Side-chain swaps in a minibinder for a DUF1064 protein

The target was a bacterial DUF1064 domain-containing protein.

Target sequence: MRGKHSFQALGRLPKGQMNKTEAAYEAEVLKPALIAGDVLWYRFEGVKLRLADNTFYTPDFVVLNRDGLMECREVKGFWADDARVKIKVAADQYPFEFTAVRKGKKSDAQRWLVEAF

Starting minibinder: MSEKEKLKEEVKKELKEAFSALLEEGDKEKTEKITENILKKLLKAFTKRKDRRRAYGIYYLIKQLINMSEEDKKKEGEKLYEMALEVNEELQ

All structures and binding outcomes described here were predicted by computer, and none was measured.

In the first step, the modeled complex suggested that R53F loosened binding relative to the starting design. On binder helix 3, R53 had rested against target L69, P95, F96 and E97, with a salt bridge to E97 and a hydrogen bond to the backbone of target M70. Phenylalanine can form neither polar link, which may explain the loss, although the variant could not be placed reliably on the target. The starting design remained the current lead.

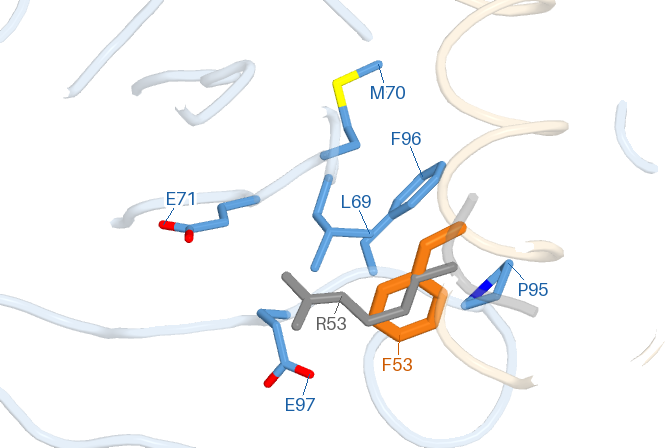
R53F near target L69, M70, P95, F96 and E97, with the old side chain in gray, the new one in orange and target residues in blue. These views use one predicted model apiece and draw its polar contacts as dashes; only those that persist from model to model count as bonds in the text.

Between the current lead and the Q64I variant, the better predicted binder was the variant, by a wide margin. Q64, on binder helix 3, had touched target W41 and G46 and hydrogen-bonded to the G46 backbone. Isoleucine gave up that bond and settled against target W41, V47 and V62, a nonpolar patch that probably suited it better than an amide. The binder also shifted: its L61 reached target M70, its M68 and D72 engaged target R43, and its R53 and Y56 lost some contacts. Q64I was carried forward.

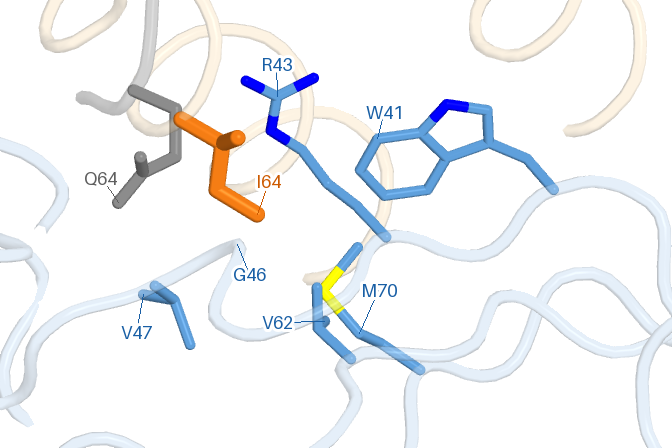
Q64I among target W41, R43, G46, V47, V62 and M70.

Predicted affinity after G57L/E76W stood far below that of the current lead. Binder G57, on helix 3, had only grazed target M70, while binder E76, on helix 4, had made a hydrogen bond to target W41 and a salt bridge with target R43. No dependable pose emerged for the variant. Leucine may have crowded the interface, and tryptophan removed the charge needed for the salt bridge, but this step could not divide the blame. Both swaps were dropped.

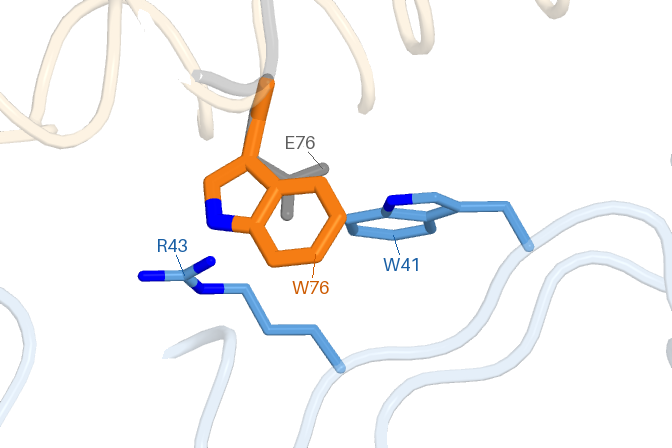
E76W beside target W41 and R43, with the variant laid onto the earlier design's pose.

The modeled complex indicated that E86K tightened binding compared with the current lead. At this position on binder helix 4, glutamate and lysine alike only brushed target L40, so the contacts did not explain the gain. A longer-range effect of reversing the charge was one possibility. E86K joined Q64I in the current lead.

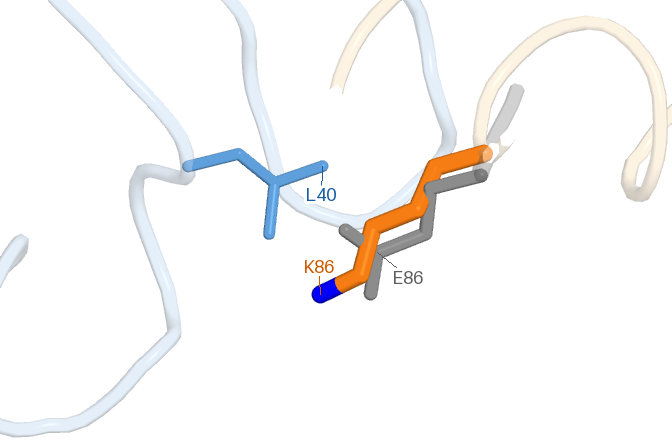
E86K next to target L40.

Of the current lead and the K63E/M68I variant, neither was predicted to bind appreciably better. Binder position 63, on helix 3, lay against target L10 as either lysine or glutamate, and binder position 68, in the following loop, lay against target R43 as either methionine or isoleucine. With both contacts preserved, these sites appeared tolerant, and an added contact from binder I64 to target V62 brought no net benefit. The swaps were not kept.

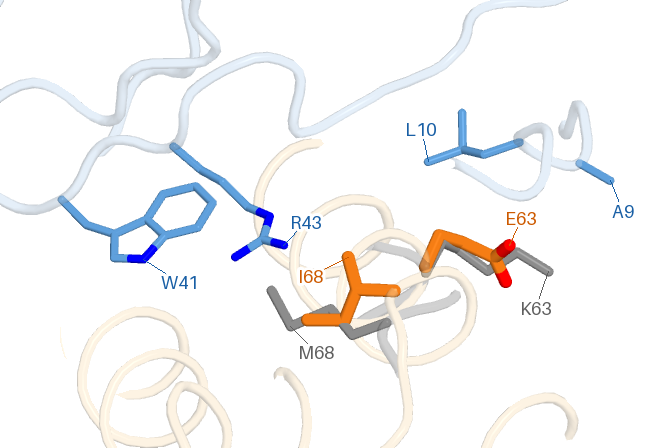
K63E/M68I with target A9, L10, W41 and R43.

Computed affinity after Y60L stood about level with that of the current lead. Y60, on binder helix 3, had hydrogen-bonded to the backbone of target S6 and touched target L10, Y94, P95 and F96. Leucine kept target F96 and found target F7 and M70, while binder R53 gained a salt bridge with target E97. The new contacts plausibly offset the lost ones, so the tyrosine hydroxyl did not seem essential. The current lead retained Y60.

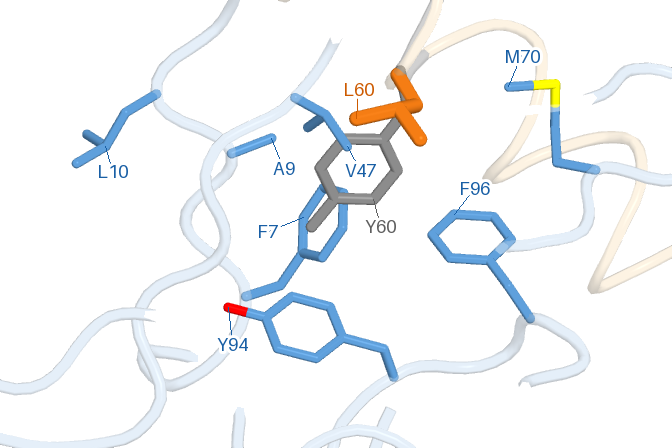
Y60L among target F7, L10, M70, Y94 and F96.

The model suggested that R54N greatly loosened binding relative to the current lead. R54, on binder helix 3, had hydrogen-bonded to the backbone of D67 in a target loop, whereas asparagine only skimmed target L69. The binder shifted, its L39 and Y59 leaving target F7 and its Y60 leaving target L10. Asparagine can also donate hydrogen bonds, but it was probably too short to reach the loop and hold the pose. R54 stayed.

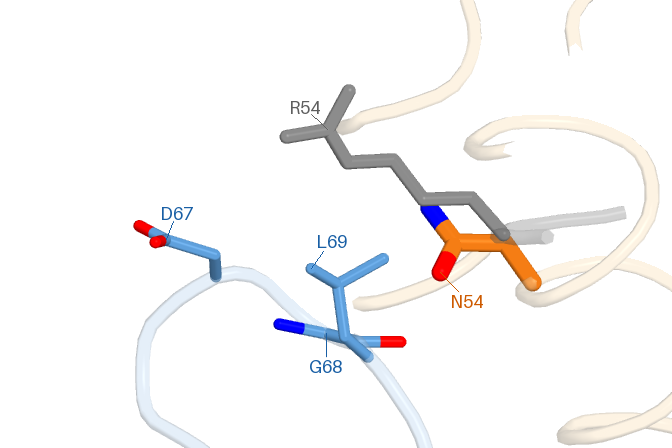
R54N beside target D67, G68 and L69.

Of the current lead and the E76M variant, the better predicted binder was by far the current lead. Binder E76 had accepted a hydrogen bond from target W41. Methionine instead made nonpolar contact with target W41 and L64, and the binder adopted a different pose. A tryptophan offers both a greasy face and a polar NH, and satisfying that NH likely helped orient the binder. This reading also fitted G57L/E76W, and the glutamate was retained.

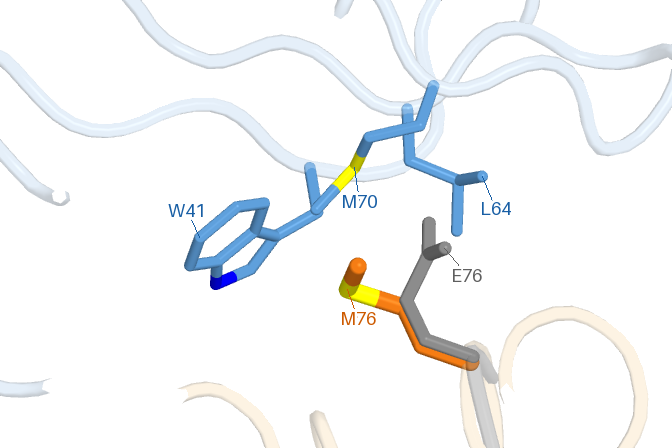
E76M near target W41, L64 and M70, with the old binder laid onto the new pose.

Expected affinity after N67D/K79S fell below that of the current lead. N67 on binder helix 3 had leaned on target L10, and K79 on binder helix 4 on target W41. Afterward the aspartate made only glancing contact with target L10 and G11, and the short serine scarcely reached W41. Thinner packing or the more negative charge could have been responsible, but neither swap was tested alone. Both were discarded.

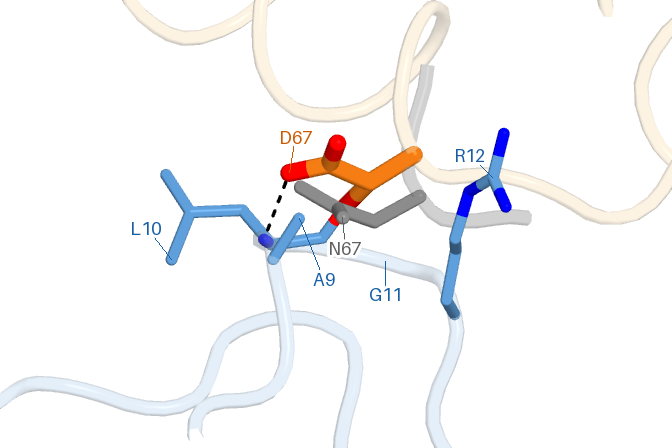
N67D alongside target A9, L10, G11 and R12.

According to the modeled complex, L80I left binding much as it was in the current lead. Both isomers sat against target W41 from binder helix 4, which suggested that the branching of the side chain mattered little there. Elsewhere, binder K86 picked up target L40, while binder Y59 and N67 lost target F7 and L10, respectively. The swap was not adopted.

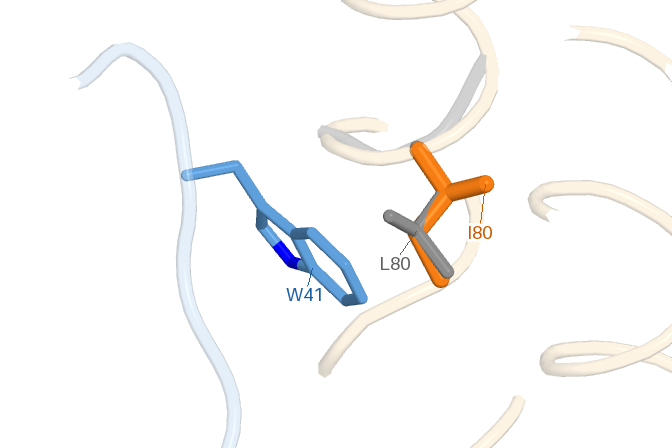
L80I against target W41.

Between the current lead and the Y56F variant, the prediction favored neither. Y56, on binder helix 3, had touched target H5, F7 and P95, and phenylalanine kept only P95. Binder R53 gained a salt bridge with target E97, and binder K63 lost target L10. Aromatic rings stack well on proline, so the surviving contact may have been the useful one. Y56 remained in place.

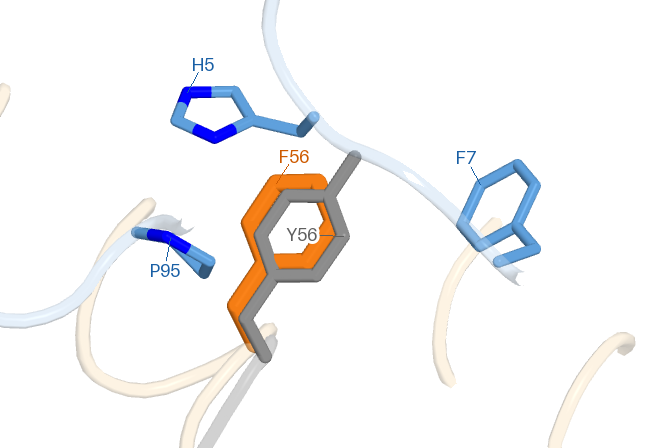
Y56F with target H5, F7 and P95.

Predicted affinity after L80V roughly matched that of the current lead. Although one carbon smaller than leucine, valine still reached target W41. Binder I64 gained contact with target V62, and binder N67 lost target L10. Together with L80I, this step implied that several aliphatic side chains could cover this part of the tryptophan. The current lead was unchanged.

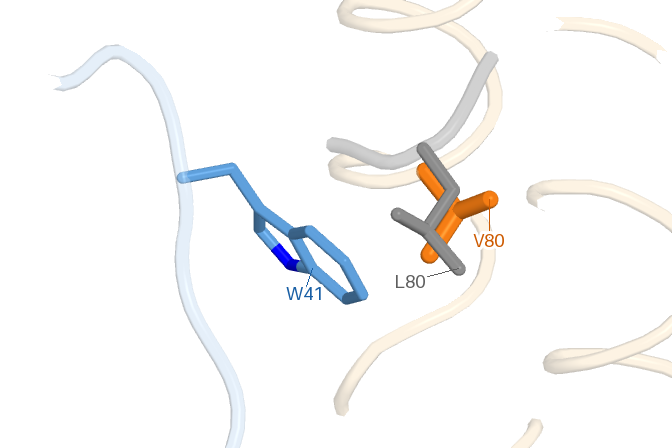
L80V against target W41.

The modeled complex suggested that G57I/L80M made binding much looser than in the current lead. Methionine at binder position 80 kept the contact with target W41. Isoleucine at binder position 57 pressed on target L69 and M70, where glycine had hardly met M70. The pose shifted, and binder R54 lost its hydrogen bond to target D67, while binder K50 and L39 lost target L69 and F7. Since position 80 had tolerated other swaps, bulk at 57 was the likelier cause, though it was not isolated. Neither swap was kept.

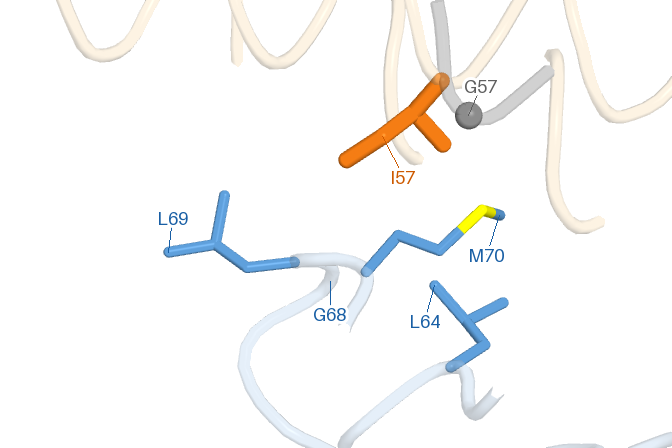
G57I among target L64, G68, L69 and M70.

Of the current lead and the M68F variant, neither emerged as the better predicted binder. In the binder loop, phenylalanine preserved methionine's contact with target R43 and extended to target L13. Binder R53 and N67 gained hydrogen bonds to the target backbone at M70 and G11, while binder K63 lost target L10. Added contacts thus did not guarantee a better prediction, and the methionine stayed.

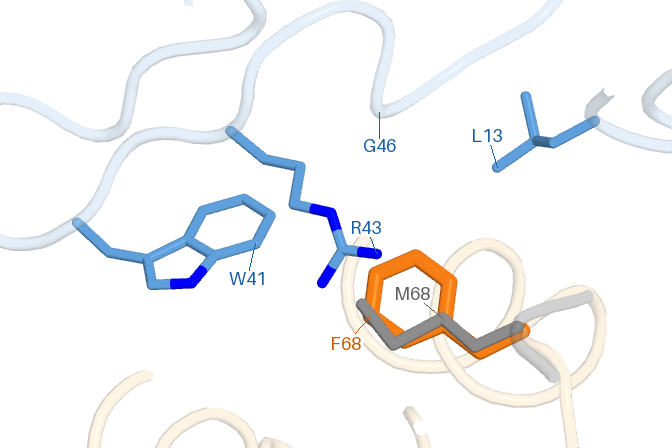
M68F near target L13, W41, R43 and G46.

Computed affinity after G57A/M83L stood above that of the current lead. Alanine at binder position 57 lightly touched target L64 and G68 as well as M70, which glycine had already grazed. On binder helix 4, leucine at 83 met the same target residues as methionine, namely L40, W41 and L64. Binder K86 gained target L40, and binder N67 lost target L10. Alanine favors a helix more than glycine does, and leucine is less flexible than methionine, so either swap could have helped. Both were carried forward with Q64I and E86K.

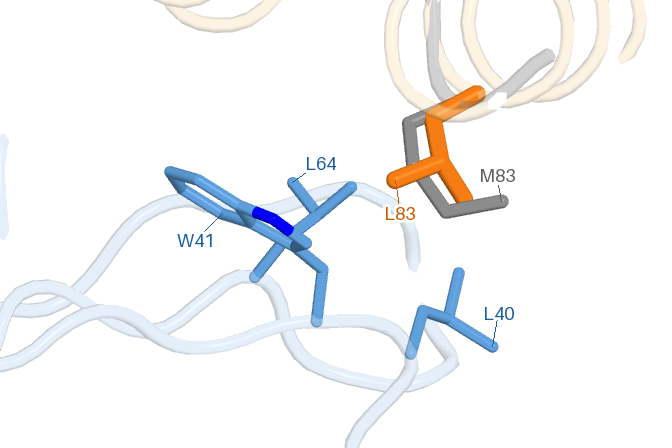
M83L against target L40, W41 and L64.

The model indicated that I64T loosened binding relative to the current lead. Binder I64 had nestled among target W41, V47, V62 and M70. Threonine kept only W41 of these and hydrogen-bonded to the backbone of target G46, much as the original glutamine had. Binder Y56, Y59 and Y60 also lost contacts with the target's N-terminal loop. For both polar residues, the hydrogen bond seemed a poor trade for nonpolar packing. I64 was retained.

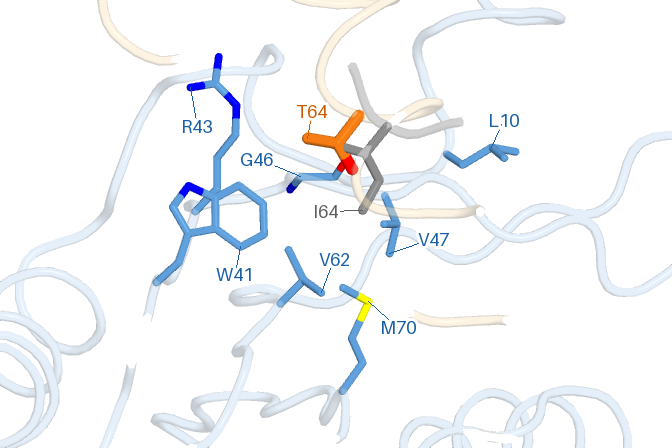
I64T among target W41, G46, V47, V62 and M70.

Between the current lead and the A57S variant, neither had a clear predicted advantage. Where alanine had made only light contact, serine hydrogen-bonded to the backbone of target G68 and M70, and binder R53 also gained a bond to the M70 backbone. Serine was apparently small enough to fit, but its bonds may only have repaid the cost of stripping water from the hydroxyl. The current lead kept A57.

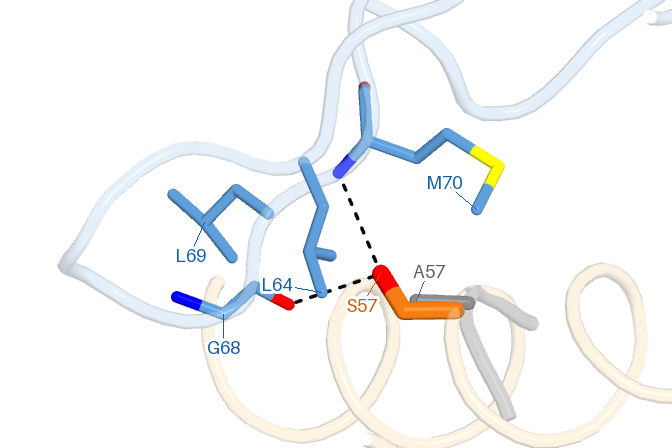
A57S beside target L64, G68, L69 and M70.

Expected affinity after R49K/L80I stood about level with that of the current lead. Position 49, on binder helix 3, had no lasting contact with the target as either arginine or lysine, and isoleucine at binder position 80 again lay against target W41. Binder R53 gained a hydrogen bond to target M70. Binder Y56, Y59 and Y60 lost the same loop contacts as with I64T, which hinted that the earlier drop had come from position 64 itself. Neither swap was adopted.

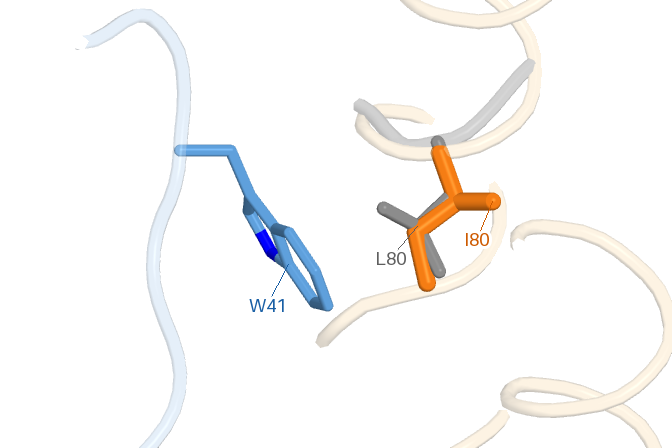
L80I beside target W41.

The best design overall carried G57A/Q64I/M83L/E86K. It was predicted to bind far better than the starting design, and its interface was modeled with confidence.

Its sequence was: MSEKEKLKEEVKKELKEAFSALLEEGDKEKTEKITENILKKLLKAFTKRKDRRRAYAIYYLIKILINMSEEDKKKEGEKLYELALKVNEELQ

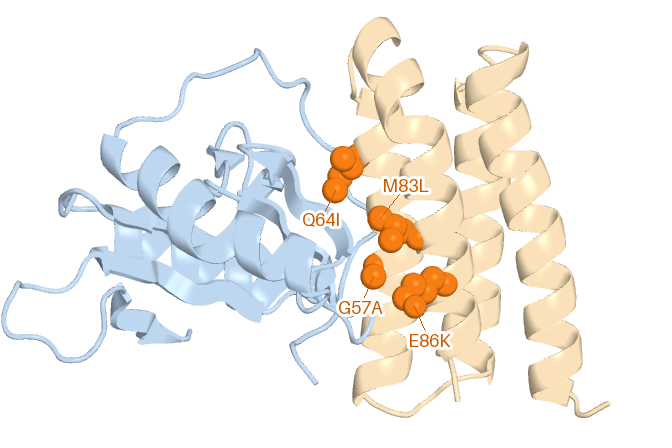
The whole final complex, with the target in pale blue, the binder in pale orange and the side chains that differ from the start as orange spheres.

Taken together, the predictions favored a binder that laid helices 3 and 4 across the nonpolar surface formed by target L40, W41, V47, V62, L64 and M70. The clearest preference was at binder position 64, where hydrophobic isoleucine outperformed glutamine and threonine. Binder L61, L80 and L83 added to the packing around target W41, with isoleucine or valine serving about equally at 80. Near target P95 and F96, binder position 56 accepted tyrosine or phenylalanine, and position 60 tyrosine or leucine.

Around this core, the predictions favored charged side chains with specific partners: binder R54 for the backbone of target D67, and binder E76 for target W41 and R43, the latter also paired with binder D72. Arginine was preferred to phenylalanine at binder position 53, and lysine to glutamate at 86. Binder position 57 fared best in designs that kept it small. The changes to avoid, by these predictions, were a polar residue at binder position 64, a shorter side chain at 54, a hydrophobic replacement for R53 or E76, the N67D/K79S pair and, probably, a bulky residue at 57.